Swap-by-swap notes on a minibinder for dynein light chain roadblock

The target, dynein light chain roadblock from Neocopepoda (possibly one domain of it): MGMMVINPDGVAVRTTMDSTHTNSYSAILSRLTDQARSAIRDLDPLNEVTFIRLRSRKNEILIAPDKEFNLIVVQTPADVESNHAKQSTQ

The starting binder, 88 residues long: EEEEEEEEADRVEITIDIEEKRLGDDDEVYYYVVLTVYRYNKKTGKWSRSYFYKYYPADELDDDELLELALDFLEIFVERLRRRRRRR

Modelled complex:
């Protein structure tokens, strides 16, 4: 489980992960975010991507694009269940 | 009066799911990559969904390779959209 804040150049300005994961994830996910935003603007320039979720068998990666920064959260399936359960009890 | 602004959604959420599938013989592994595009229309208060997907026949991939697969899918998707828009 981890968190990163990435600037528009794809550089992590904040991270809770080690340098190896930070470097590889920031590069890949920054490009993925750019591609997703480009695709949606091509469909309709008035639309803006506010959230990207990438799910695989091991991880769920949440990306919240912003004007200046991208917030990235890397979660495992256990983290997702725990977060959902807390919301449900309240 | 023609506020014919079909005011398009200004919020879009994207989900990319990578699912490992076994077809037929249980020995062949395929990755099923699904791009779901959720659009929220502020005027109607409703969400709409679009799905785009592709199968990738591949040997078993690790986590980094799966991320690269998702990126590759998006690049193909974006290129397809740009060609259509340029011709129009």

In the starting model, the binder's first strand pairs with the target backbone from E48 to R55. The binder's helix lies across a helical face of the target, where Y25, I28, L32, A39 and L43 offer hydrophobic surface beside the charged R31 and D42. All structures and outcomes here come from computer prediction, with nothing measured. Swaps are always in the binder, and each step is made on, and compared with, the best design so far.

1. With V12R, R39Y and L71I, affinity will probably decrease. R12 keeps its backbone hydrogen bonds but loses valine's packing on target V49. Y39 gives up a faint contact with target L43 and N47, while I71 adds target I28. Binder I14 also leaves V49, and binder E20 loses its salt bridge to target R57. A charge at the hydrophobic position 12 is a plausible culprit, though it isn't tested alone.

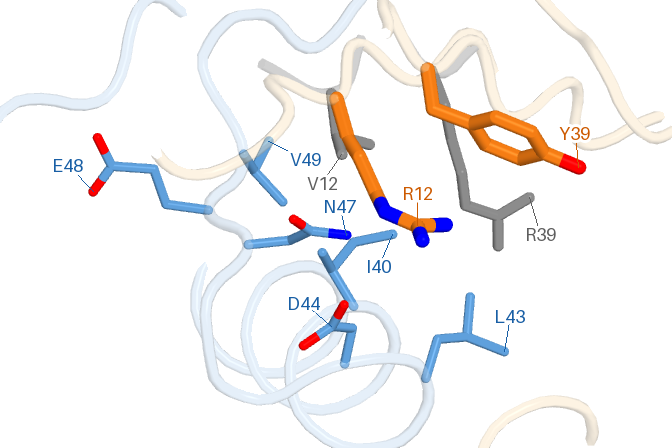
V12R and R39Y near target I40, L43, N47 and V49, with old side chains gray, new ones orange and target residues blue. The close-ups each come from a single predicted structure, whose polar contacts are dashed; the discussion ignores those that don't recur across predictions.

2. Given E75D and L81E, the binder is predicted to bind worse. E75 forms a salt bridge with target R31 and rests on Q35, whereas the shorter aspartate holds neither. E81 keeps target L43 but loses A39, putting a charge on a greasy patch. Binder L67 also slips off target Y25 and I61.

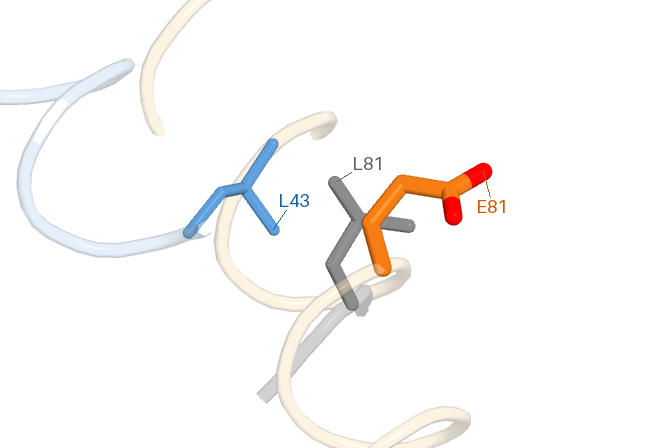
L81E beside target L43, with the old binder superimposed on the new pose.

3. The predicted effect of I18W, D63W and D64T is strongly negative. W18 lies against target S56 and R57 but loses the backbone bond to R55 that ends the strand pairing. W63 leaves target K58 for Y25, L54 and I61, while binder L67 loses Y25 and I61. T64 only grazes target I28. My inference is that the big rings displace useful contacts.

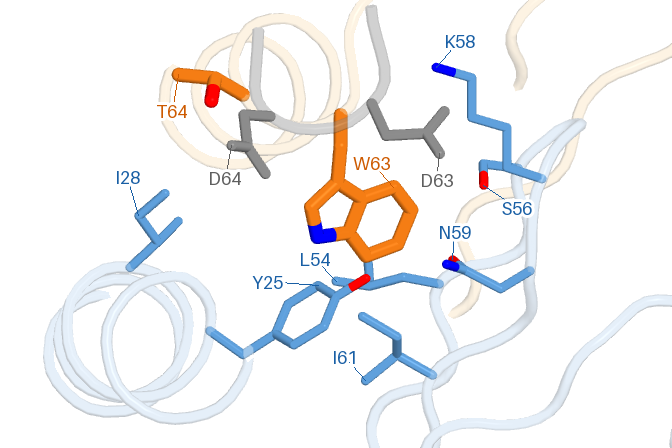
D63W and D64T near target Y25, I28, L54, K58 and I61.

4. Here's the takeaway for D10N and L67M: predicted binding improves. D10 hardly engages the target, but N10 makes backbone bonds to L46 and E48 and a hydrogen bond to N47, lengthening the strand pairing. Removing a negative charge near target E48 may help. The flexible M67 keeps target Y25, I28 and I61 and trades L54 for L29. Either swap could be responsible, and both carry forward.

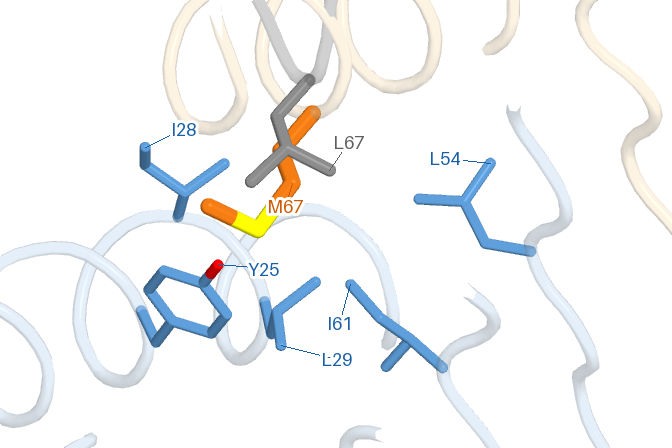
L67M among target Y25, I28, L29, L54 and I61.

5. In the N10Q, L61V, E75S variant, recognition of the target is expected to be poorer. Q10 keeps the backbone bonds but loses target N47, suggesting that asparagine's length fits better. Binder position 61, in a loop, loses a backbone bond to target R57, and the small S75 drops off target Q35.

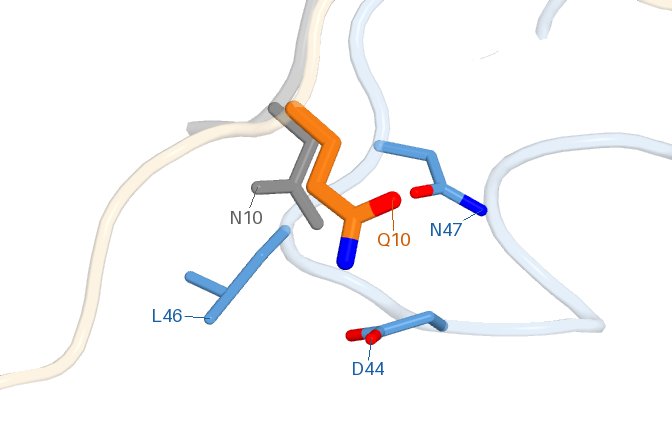
N10Q beside target D44, L46 and N47.

6. With A9L, V78K and L81V, affinity will probably increase. L9 rests on target L46 and E48, which alanine scarcely reaches. K78 stays on target A39 and turns packing against S38 into a hydrogen bond. The smaller V81 gives up A39 but holds D42 and L43, and binder F77 now reaches L43 too. Credit can't be divided, and all three swaps carry forward.

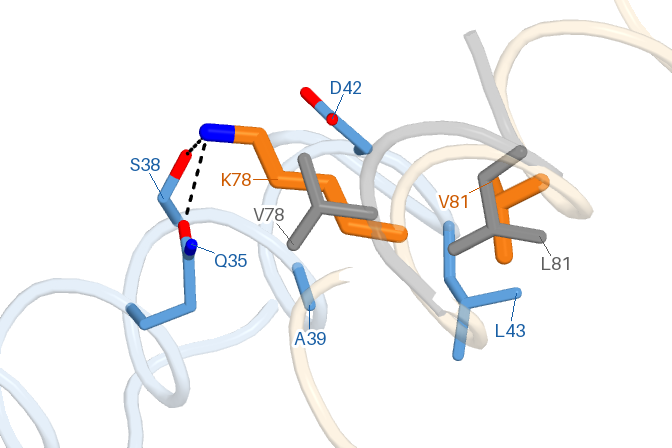
V78K and L81V along target Q35, S38, A39, D42 and L43.

7. Given V12M, E20Q and L74V, the binder is predicted to bind worse. M12 loses target V49, just as arginine does, so the spot seems to suit a compact, branched side chain. Q20 reduces the salt bridge with target R57 to a hydrogen bond. The shorter V74 keeps target Q35 and A36 but no longer reaches L32.

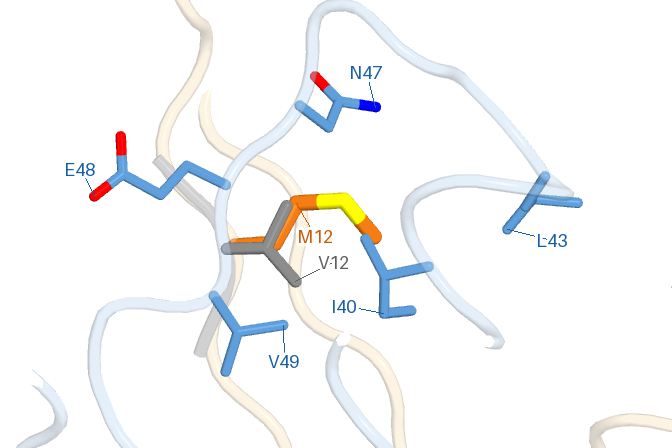
V12M near target I40, N47, E48 and V49.

8. The predicted effect of I16W, D64Y and L71D is strongly negative. W16 adds target L32 and I52, and Y64 trades a hydrogen bond to target S24 for packing on S24 and Y25. D71 gains a salt bridge with target R31 but loses Q35 and sets a carboxylate against L32. Burying that charge or crowding in the rings could outweigh the new contacts.

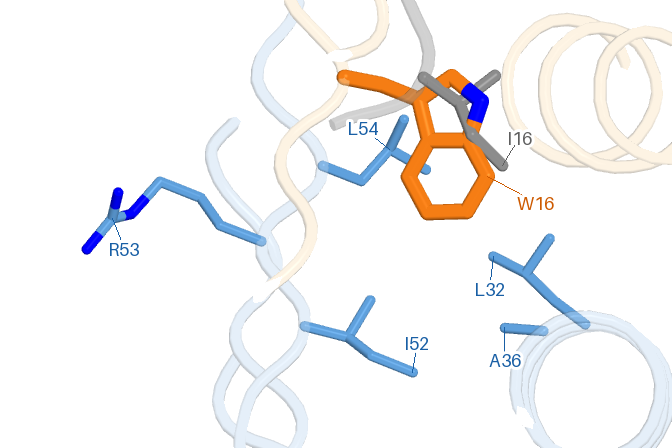
I16W among target L32, A36, I52, R53 and L54.

9. The takeaway for T15E and I76S is that predicted binding holds steady. E15 replaces threonine's hydrogen bond to target R53 with salt bridges to R53 and R55. Exposed ion pairs compete with water, which may explain the lack of gain. Binder position 76 has no lasting target contact either way. Neither swap is kept.

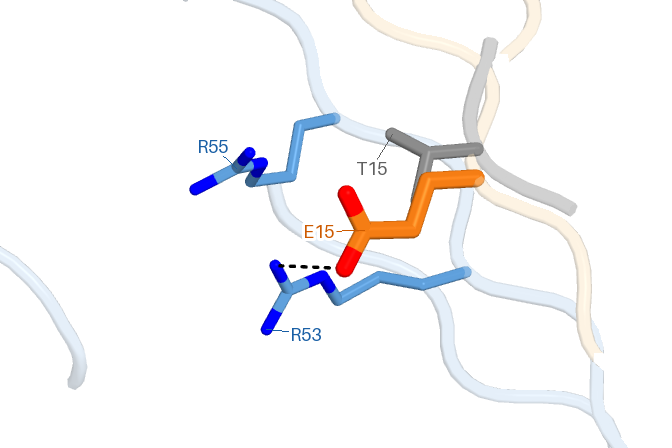
T15E beside target R53 and R55.

10. In the T15E, E68L variant, predicted recognition is intact. E15 again pairs with target R53, while binder D17 loses its packing on R55. L68 keeps target I28 but gives up the salt bridge to R31, which therefore looks dispensable. The best design so far stays.

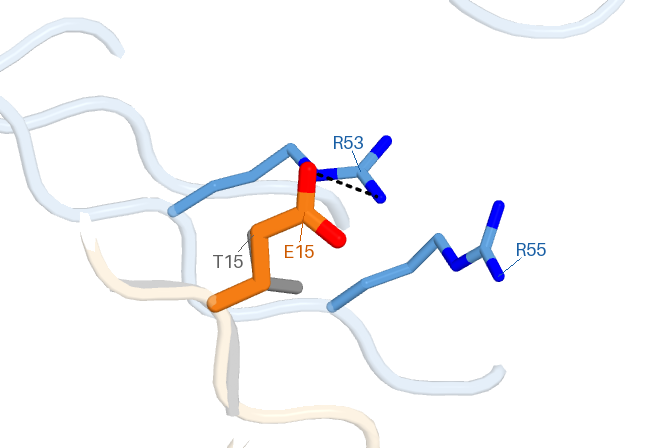
T15E with target R53 and R55.

11. With I16F and D17P, affinity will probably decrease sharply. F16 still covers target L54 but loses its backbone bond to R53, and P17 loses the salt bridge to R55. Further along, binder L9 comes off target L46 and E48, and binder N10 loses its bond to L46. Proline fits poorly in a β strand and may distort the pairing, though the ring at 16 could contribute.

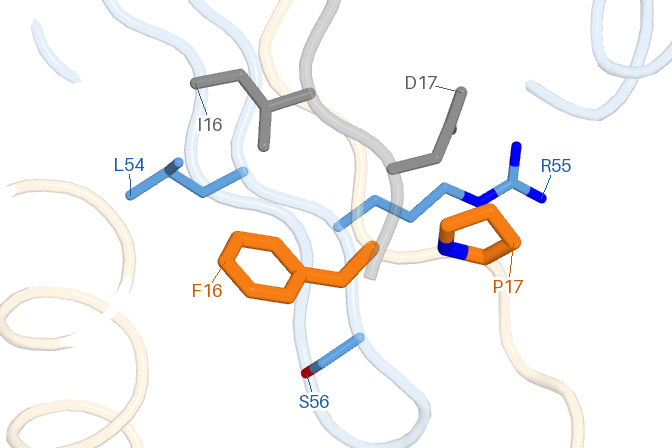
I16F and D17P near target L54, R55 and S56, with the old binder superimposed on the new pose.

12. Given E20L, D62A and V81F, the binder is expected to bind worse. L20 touches target R57 without a salt bridge, and A62 loses a marginal contact with target K58. F81 keeps target L43 but loses D42. Binder D64 also leaves target S24 and I28, hinting that the larger ring shifts the helix.

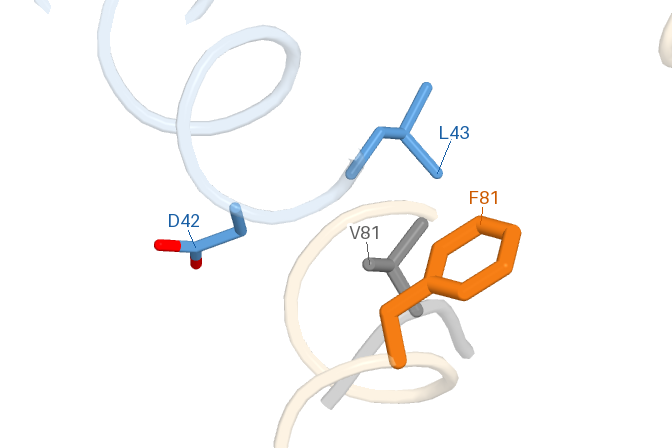
V81F beside target D42 and L43.

13. The predicted effect of V34T and E75M is neutral. Binder position 34, on the second strand, stays out of steady contact with the target. M75 packs on target Q35, which E75 by now only brushes, but covering this polar residue seems to add little. Neither swap is kept.

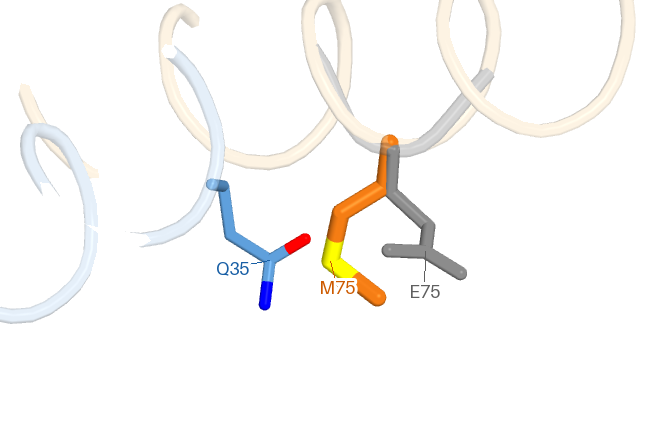
E75M beside target Q35.

14. The takeaway for E68D and L74Y is that predicted binding deteriorates badly. D68 loses both target I28 and R31. Y74 leaves target L32 and A36, keeping Q35 and picking up A39, while binder D64 loses target S24 and I28. Step 10 shows that the R31 salt bridge can go, so I suspect lost packing, with tyrosine perhaps too big for leucine's seat.

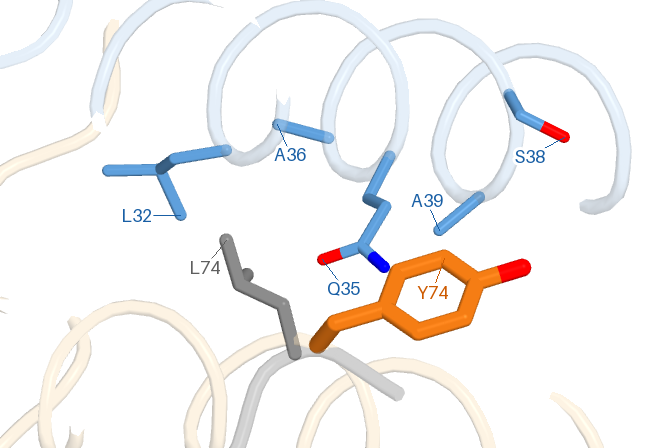
L74Y among target L32, Q35, A36, S38 and A39.

15. In the E7D, T15E variant, predicted recognition is unchanged. Binder position 7 sits in a loop with no steady target contact. E15 again bridges to target R53, while binder D17 loses packing on target R55 and binder L9 leaves target E48. The best design so far stands.

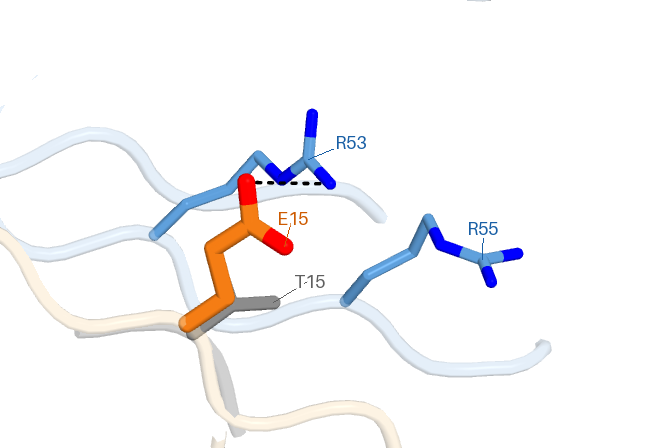
T15E next to target R53 and R55.

16. With E1N and E20P, affinity will probably stay put. The binder's first residue holds nothing on the target. P20 replaces the salt bridge to target R57 with simple packing, and binder I18 loses target S56. Proline is presumably tolerated because position 20 lies beyond the paired stretch. This also suggests that losing the bridge isn't what hurts in steps 7 and 12. Neither swap is kept.

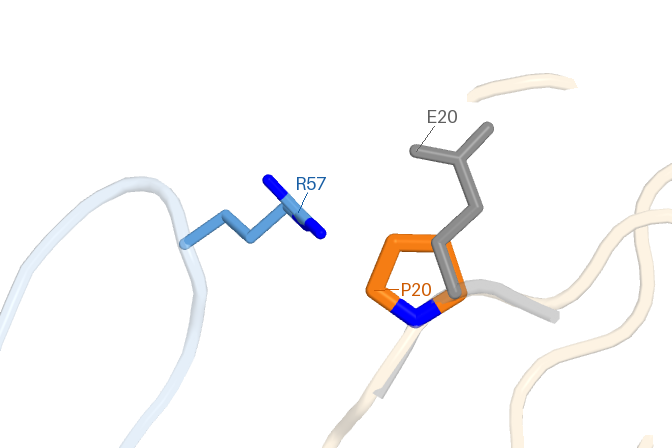
E20P beside target R57.

17. Given I14V, T15E and L71W, the binder is predicted to bind about the same. V14 keeps its backbone bonds and target I40 and I52, and adds V49. E15 pairs with target R53. W71 preserves leucine's packing on target R31, L32 and Q35 and adds hydrogen bonds to R31 and Q35, so this position appears to have room for bulk. None of these is kept.

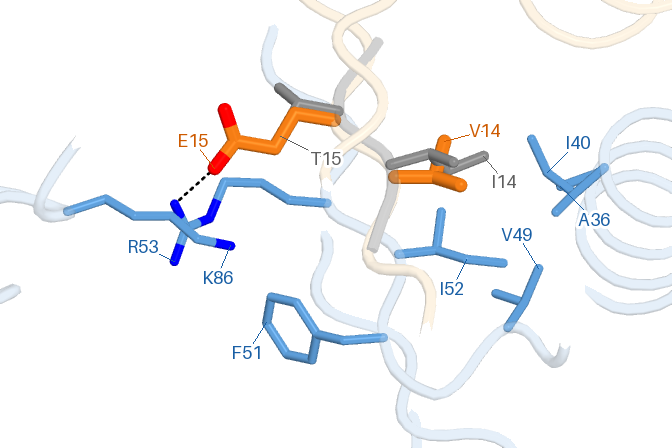
I14V and T15E near target I40, V49, F51, I52 and R53.

18. The predicted effect of R11E and E68L is neutral. Binder position 11 rests on target T50 with either charge, so charge seems to matter little there. L68 once more keeps target I28 without the R31 salt bridge. The best design so far is unchanged.

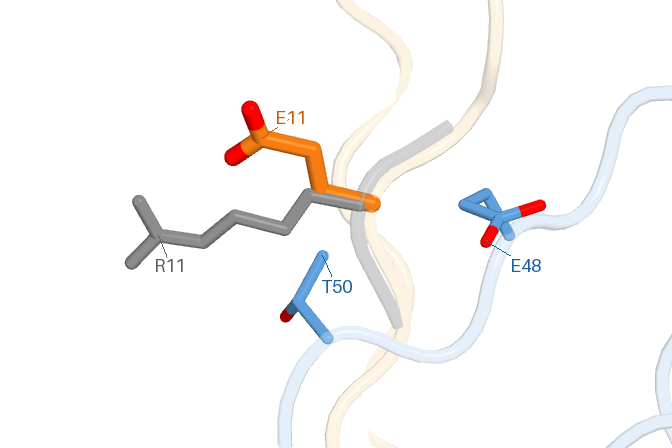
R11E near target E48 and T50.

19. The takeaway for R11L and F77Y is that predicted binding holds steady. L11 also rests on target T50. Y77 keeps target A39 but loses L43, and binder N10 gains a hydrogen bond to target D44, with no clear net effect. Neither swap is kept.

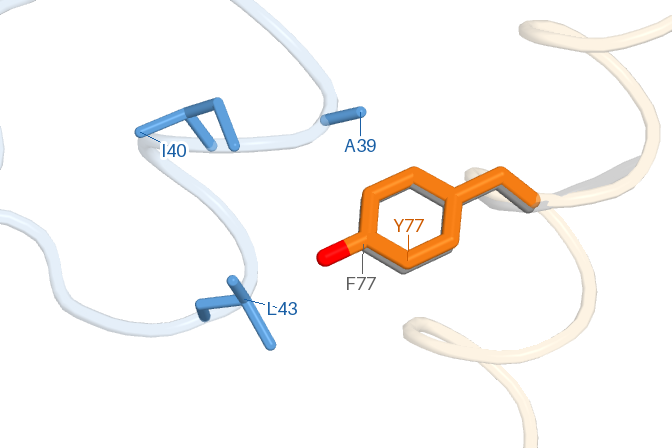
F77Y near target A39, I40 and L43.

The overall best is the step 6 design, carrying A9L, D10N, L67M, V78K and L81V. It is predicted to bind far better than the start, and its interface is modelled with confidence.

Its sequence: EEEEEEEELNRVEITIDIEEKRLGDDDEVYYYVVLTVYRYNKKTGKWSRSYFYKYYPADELDDDELMELALDFLEIFKERVRRRRRRR

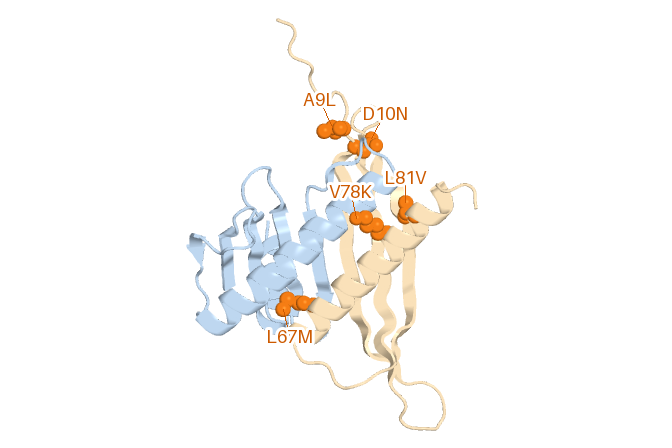
The final complex, with the target pale blue, the binder pale orange and side chains that differ from the start as orange spheres.

So what does this target want? The predictions favor an unbroken binder strand, with positions 10, 12, 14, 16 and 18 bonded to the target backbone from L46 to R55. They favor leucine at 9, asparagine at 10, and compact branched side chains at 12, 14, 16 and 18 against target I40, V49, I52 and L54. On the binder helix, they favor methionine at 67 against target Y25, I28 and L29, a hydrophobic residue at 71, leucine at 74 against L32 and A36, lysine at 78 by S38, and valine at 81 on L43. Binder positions 11, 15 and 20 look permissive, and adding salt bridges at 15 brings no predicted gain.

The swaps to avoid, with the caveat that each is tested in company, are proline within the paired strand, large rings at binder positions 16, 18, 63, 64, 74 or 81, charges at 12, 71 or 81, and shortened side chains at 68, 74 or 75 that lose their reach to the target.